Mutations in a minibinder against a Clostridium ATP cone protein

The starting design was a 76-residue minibinder that laid three β-strands against a largely helical surface of its target, an ATP cone domain-containing protein from an unclassified Clostridium.

Target sequence: MEVVNKNNKVVPFDEEKVRHSILSAAMDADFSLTTGDLDALVTDVKNVLDVTTDDCRAAEREELIKSVCKVLSLNGFSKVKHAYKHRHH

Starting binder sequence: MSAEEEIRRYLEEQGLDAEVRIFERRDSQGRRALLVVAAVRLPDGRKGPALALFPFSEDYPEQVEAAARTLAEELQ

Here is the predicted structure of the unmutated complex.
Amino acid sequence: MEVVNKNNKVVPFDEEKVRHSILSAAMDADFSLTTGDLDALVTDVKNVLDVTTDDCRAAEREELIKSVCKVLSLNGFSKVKHAYKHRHH
Amino acid sequence: MSAEEEIRRYLEEQGLDAEVRIFERRDSQGRRALLVVAAVRLPDGRKGPALALFPFSEDYPEQVEAAARTLAEELQ
Repeated sequence: MEVVNKNNKVVPFDEEKVRHSILSAAMDADFSLTTGDLDALVTDVKNVLDVTTDDCRAAEREELIKSVCKVLSLNGFSKVKHAYKHRHH
Repeated sequence: MSAEEEIRRYLEEQGLDAEVRIFERRDSQGRRALLVVAAVRLPDGRKGPALALFPFSEDYPEQVEAAARTLAEELQ
């Protein structure tokens, strides 16, 4: 599955980049996420995007950001979600 | 009828043409969780934002119904 980055280039979905962006948001929010939390969150984001794109197109950057926010909120990490939205407005 | 089809039919009754998939995973505490994702086809042919829901399966019939209702509200 592929994603359109901020330079309008189609790149592979990068799990480590997404993990790092979530971790950075958690640090901004002074919230501690475990490795297990991060793994589950990244997996959820990938699964949400797989359904959204029907595995037939690259996910837009806005779709990626919205998916991360929805996944964070759904898993009870709204504080991290707010920090994430601030970082990726 | 599968839970995915049951949710899809509920969404269809609300006027939403959605693809529904359910993913099972364990959370960081080892508890079973179900991620329910619905992607709605918009009039322009694009799919709208996906929704995610985590019902616990011990009350499976009630959780499927609650998931469908939650997804319909989110997609409105």

Binder Glu19, Arg21, Phe23, Val37 and Ala39 gathered around target Val51. Binder Arg25 formed a salt bridge with target Asp44 and a hydrogen bond with Asn75, while binder Leu51 and Leu53 rested on target Lys70 and Leu74, respectively. All structures and binding effects were predicted by computation, and none was measured. Each candidate added binder mutations to the best design so far, the incumbent, and was compared with it.

The first candidate was p.Arg21Asn/p.Phe23Ala. Arg21 had touched target Val51 and hydrogen-bonded to the Asp50 backbone, and Phe23 had covered target Asn47 and Val51. The calculation disfavored the pair. Asn21 kept Val51 but lost the hydrogen bond, Ala23 only grazed Asn47, and binder Ala39 left Val51. Poorer coverage of this nonpolar patch probably outweighed a new bond from the binder's Pro49 backbone to target Lys70.

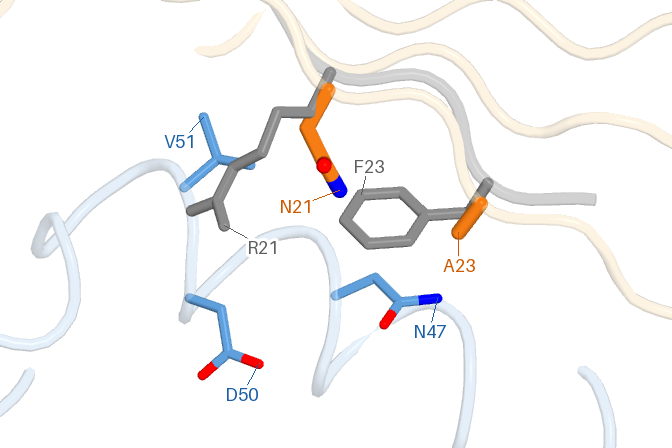
The p.Arg21Asn/p.Phe23Ala sites with target Asn47, Asp50 and Val51; old side chains are gray, new ones orange and target residues blue. Here and below, any dashes link polar atoms that lie close in one sampled model; the text follows the consensus of the predictions, so the two can differ.

In p.Glu19Tyr, the outgoing glutamate had touched target Val51 and sat near the like charge of Asp54. The candidate ranked about level with the incumbent. Tyr19 leaned on both target residues without that repulsion, suggesting that the charge had cost little.

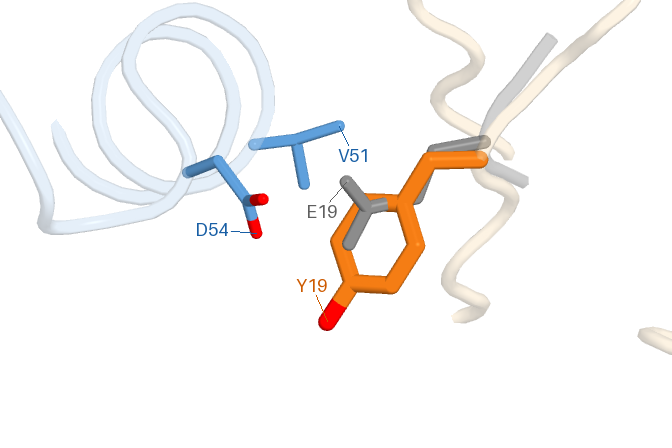
The p.Glu19Tyr site with target Val51 and Asp54.

The pair p.Leu51Ile/p.Ala52Val altered the third strand, where Leu51 had rested on target Lys70 and Ala52 had brushed Leu74. Predicted binding was essentially unchanged. Ile51 and Val52 reproduced those contacts, so branching near the backbone appeared to be tolerated without adding anything.

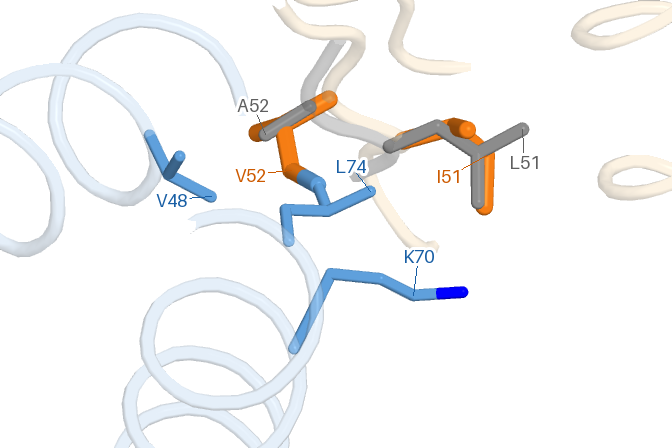
The p.Leu51Ile/p.Ala52Val sites with target Val48, Lys70 and Leu74.

The loop mutation p.Ser28Gly removed a serine that had lain against target Asp37 and hydrogen-bonded to it. This candidate was a better predicted binder and became the incumbent. Gly28 only skimmed target Thr34, Gly36 and Asp37. An exposed hydrogen bond can be worth little, and glycine may have let the loop turn more easily beside the target.

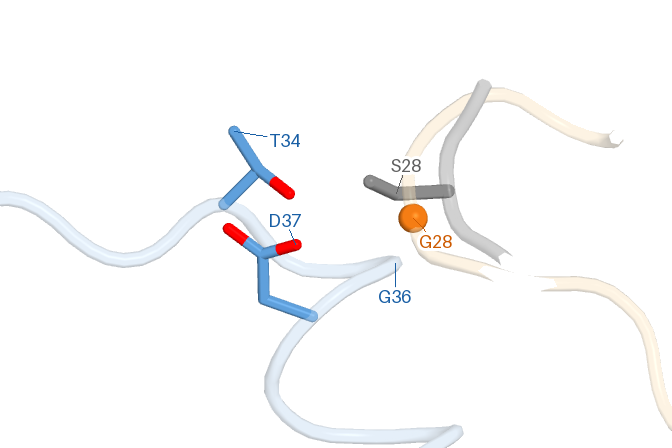
The p.Ser28Gly site with target Thr34, Gly36 and Asp37.

Next, p.Leu35His replaced a second-strand leucine that had lain against target Asp44. The result was far inferior by the score. His35 kept that contact and added a hydrogen bond to Asp44, but binder Ala39 lost target Val51 and binder Leu53 lost target Leu74. A polar ring in this central position probably disturbed the seating of the sheet.

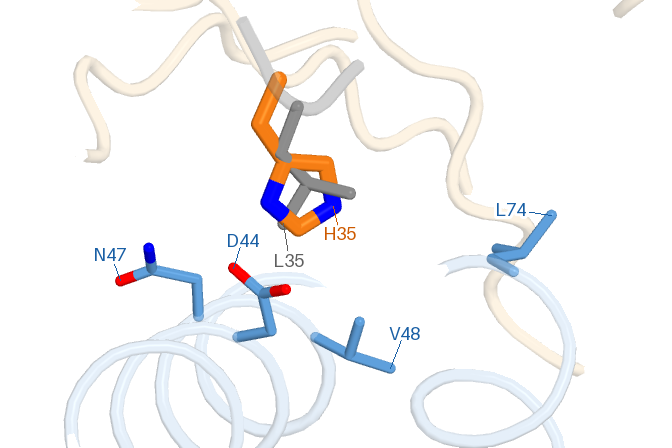
The p.Leu35His site with target Asp44, Asn47, Val48 and Leu74.

The candidate p.Glu6Ala/p.Leu34Arg changed residues in the first helix and second strand, neither in consistent contact with the target. It ranked far worse, and the binder could no longer be placed reliably on the target. A charge replacing leucine might have disrupted the binder's own core, but the mutations were not separated and the contacts gave no explanation.

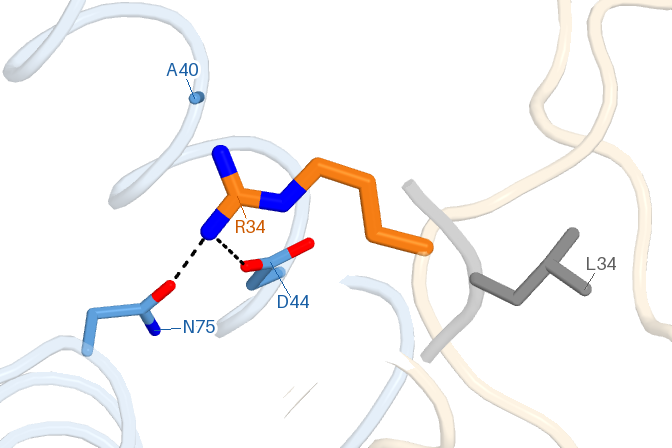
The p.Leu34Arg site with target Ala40, Asp44 and Asn75.

With p.Gly28Asp, an acid replaced the glycine that had skimmed target Thr34, Gly36 and Asp37. The mutation was expected to hurt binding. Asp28 sat close to target Asp37, and repulsion, perhaps with reduced loop freedom, apparently outweighed added contacts from binder Arg25 to target Asp44 and binder Leu51 to target Val71.

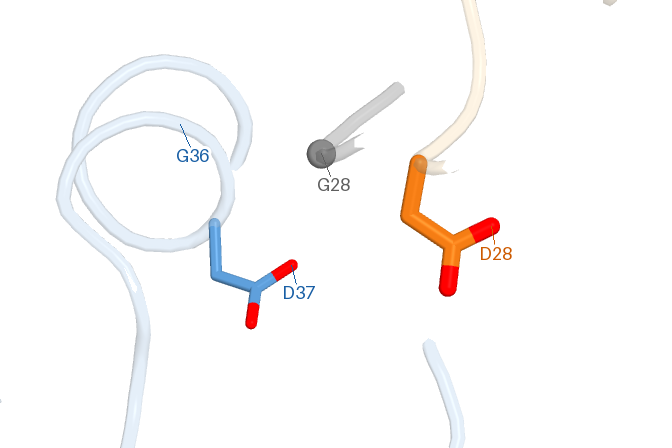
The p.Gly28Asp site with target Gly36 and Asp37.

In p.Leu35Thr/p.Val37Leu, Leu35 had bordered target Asp44, and Val37 had met target Val48 and Val51. The calculation strongly disfavored this combination. Thr35 hydrogen-bonded to Asp44, Leu37 additionally reached target Asn47, and binder Pro49 met target Thr52, but binder Phe23 and Ala39 both lost Val51. As with histidine, a polar residue at position 35 accompanied poorer packing, although the larger Leu37 could also have crowded its neighbors.

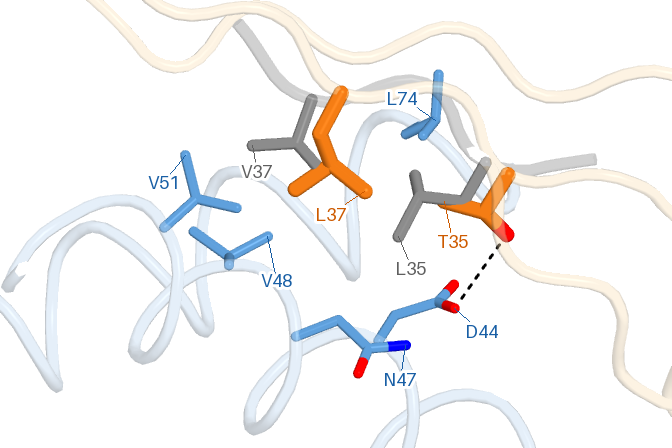
The p.Leu35Thr/p.Val37Leu sites with target Asp44, Asn47, Val48, Val51 and Leu74.

The pair p.Arg31Glu/p.Gly48Ala changed second- and third-strand residues that had made no lasting contact with the target. It was superior by the score and became the incumbent, joining p.Ser28Gly. Neither new residue engaged the target, but binder Arg25 gained target Thr43, and binder Ala39 and Pro49 gained target Thr52. The effect was presumably indirect, perhaps through a firmer or slightly shifted sheet, and could not be assigned to either mutation.

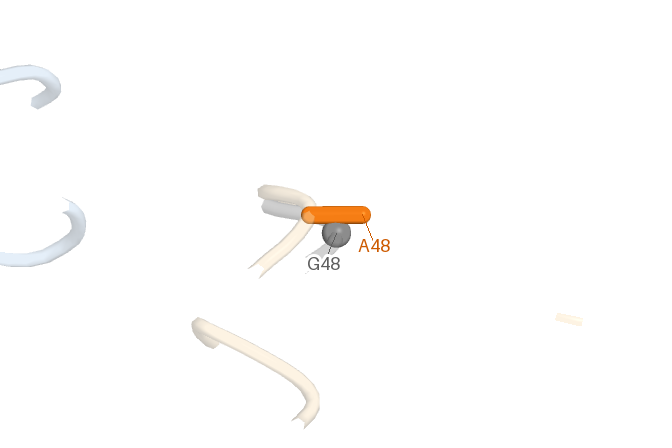
The p.Gly48Ala site, with no target residue close enough to be drawn.

In the first helix, p.Glu13Ser replaced a glutamate that had stayed clear of the interface. The ranking hardly moved. Ser13 also stayed clear, and although binder Ala39 lost target Val51, that loss alone seemed to matter little.

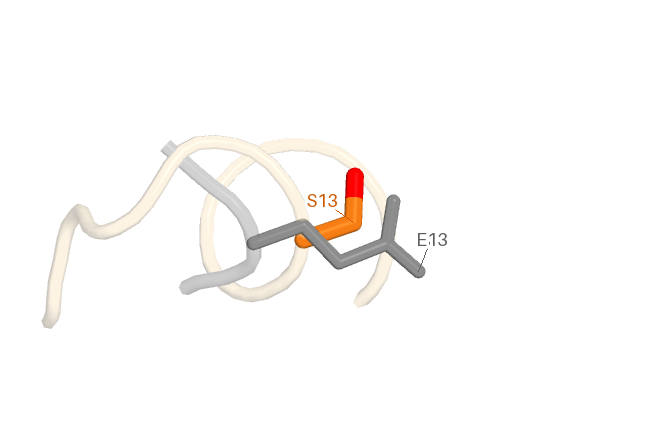
The p.Glu13Ser site, with no target residue close enough to be drawn.

The candidate p.Phe23Pro/p.Lys47Arg replaced the ring over target Asn47 and Val51, along with a lysine then only lightly touching target Val51, Thr52, Asp54 and Glu63. It was a much poorer predicted binder. Arg47 met Thr52 and formed a salt bridge with Asp54, but Pro23 retained only Asn47. Binder Arg25 lost target Ala40 and Thr43, and binder Leu35 lost target Asp44. Proline lacks the backbone NH used in strand pairing and was the likelier cause, though it was not tested alone.

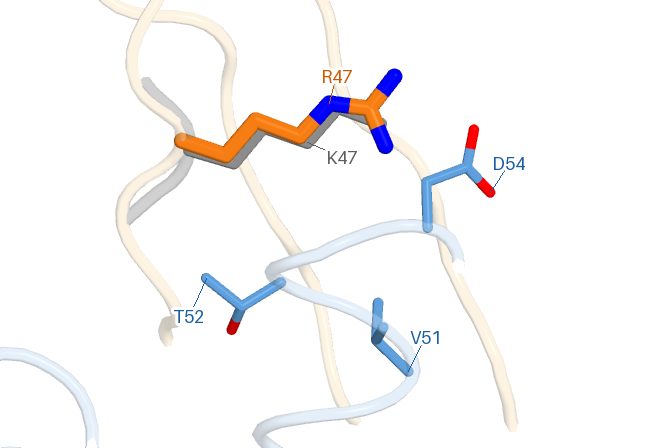
The p.Lys47Arg site with target Val51, Thr52 and Asp54.

The mutation p.Pro49Val replaced a third-strand proline that had touched target Val48, Thr52 and Lys70. The calculation favored it, and it became the incumbent. The Val49 backbone hydrogen-bonded to Lys70. Binder Arg41 gained a salt bridge with target Asp54, binder Lys47 bonded to the target's Val51 backbone, and binder Leu53 reached target Asn75. Meanwhile, binder Val37 lost target Val48, and binder Ala39 lost target Val51 and Thr52. Valine suits β-strands and may have let this one settle into a better position.

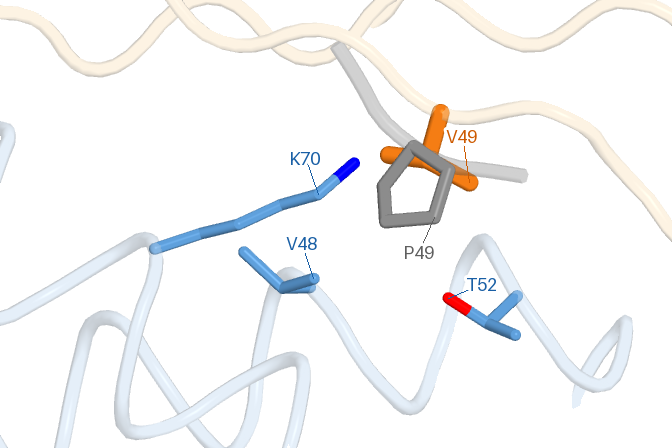
The p.Pro49Val site with target Val48, Thr52 and Lys70.

In p.Arg21Glu, the charge was reversed on a residue that by then simply rested against target Val51. The calculation showed no clear preference. Glu21 kept the contact, suggesting that the hydrocarbon portion of the side chain mattered more than its charged tip.

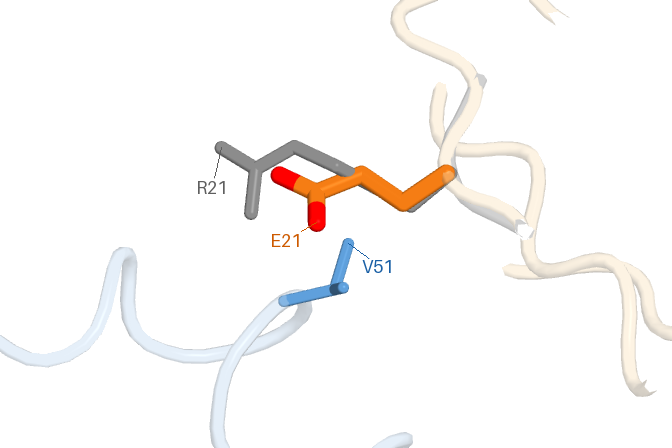
The p.Arg21Glu site with target Val51.

The pair p.Phe23Ile/p.Arg26Ser altered the first strand, where Phe23 had spanned target Asn47 and Val51 and Arg26 had grazed target Ala40. It was expected to hurt binding substantially. Ser26 still grazed Ala40, but Ile23 reached only Asn47, and binder Arg25 lost target Ala40 and Thr43. Hydrophobicity without the ring's reach appeared insufficient, although a contribution from Ser26 could not be excluded.

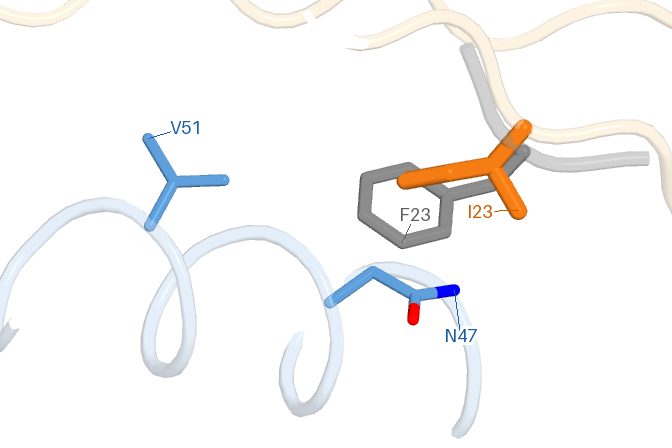
The p.Phe23Ile site with target Asn47 and Val51.

With p.Asp27His, a ring replaced an aspartate that had lightly touched target Gly36 and Ala40. The candidate ranked worse. His27 lay against target Asp37 and hydrogen-bonded to it, while binder Arg25 lost target Thr43 and binder Leu53 lost target Asn75. Accommodating the larger residue at this edge may have loosened contacts further in.

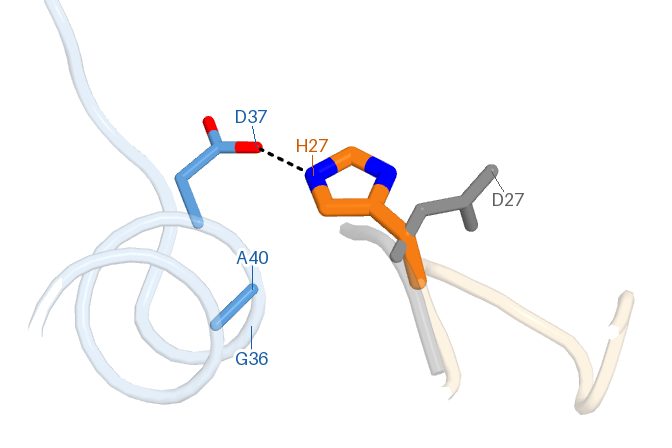
The p.Asp27His site with target Gly36, Asp37 and Ala40.

The mutation p.Phe23Tyr added a hydroxyl to the ring lying across target Asn47 and Val51. Candidate and incumbent were comparable by the score. Tyr23 preserved both contacts, unlike alanine, proline and isoleucine, which supported the inference that an aromatic ring suited this position.

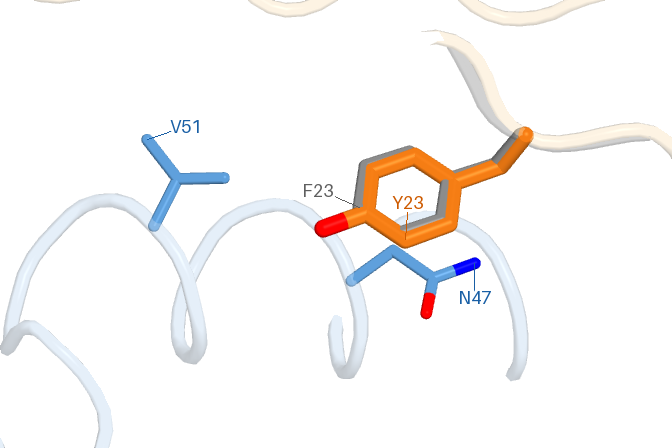
The p.Phe23Tyr site with target Asn47 and Val51.

In p.Arg41Gln, the outgoing arginine had formed a salt bridge with target Asp54. The mutation was expected neither to help nor to hurt appreciably. Gln41 made no persistent target contact, so the bridge appeared dispensable, perhaps because it was exposed to water or because binder Lys47 could also pair with Asp54.

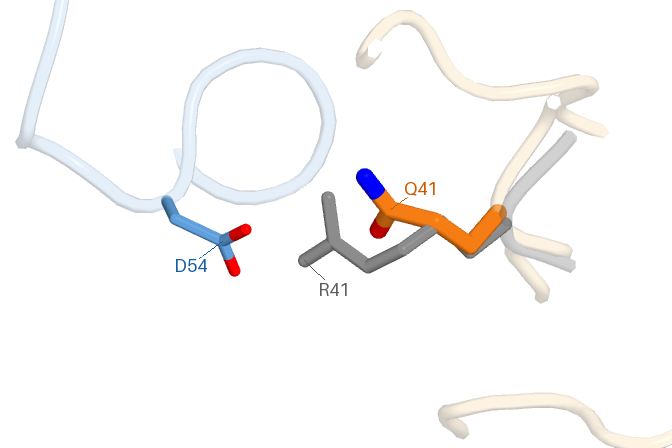
The p.Arg41Gln site with target Asp54.

The best design overall carried p.Ser28Gly/p.Arg31Glu/p.Gly48Ala/p.Pro49Val. It ranked far better than the starting design, and its interface was predicted with confidence.

Final binder sequence: MSAEEEIRRYLEEQGLDAEVRIFERRDGQGERALLVVAAVRLPDGRKAVALALFPFSEDYPEQVEAAARTLAEELQ

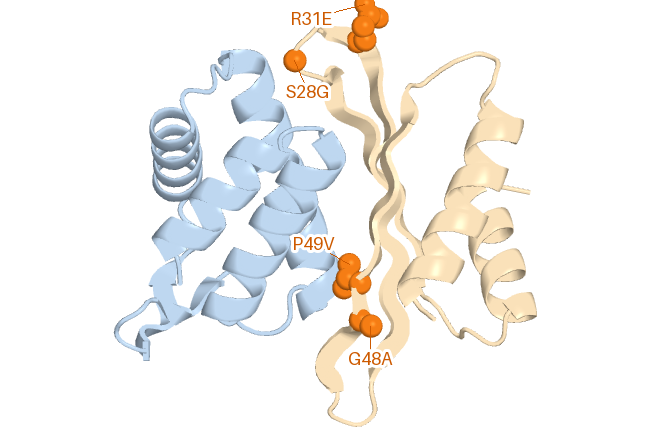
The final complex, with the target pale blue, the binder pale orange and side chains that differ from the start as orange spheres.

Taken together, the predictions favored a sheet fitted closely against the target surface around Asp44, Asn47 and Val51. The preferred binder had an aromatic residue at position 23 spanning target Asn47 and Val51, and leucine at 35 beside Asp44. Val37 also covered target Val51, and aliphatic residues at 51 and 53 covered the region of target Lys70 and Leu74. Binder Arg25 bonded to target Asp44 and Asn75 and appeared central, although it was never mutated. The calculation also favored glycine at binder position 28, valine over proline at 49, and Glu31 with Ala48 as a pair. Charge at binder positions 19, 21 and 41 mattered little.

The predictions argued against a polar residue at binder position 35, and against an acid at 28 or histidine at 27 beside target Asp37. Loss of the ring at 23 and arginine at 34 were also suspect, though both were seen only alongside other mutations. New hydrogen bonds or salt bridges were not expected to help when they came at the expense of the sheet's fit.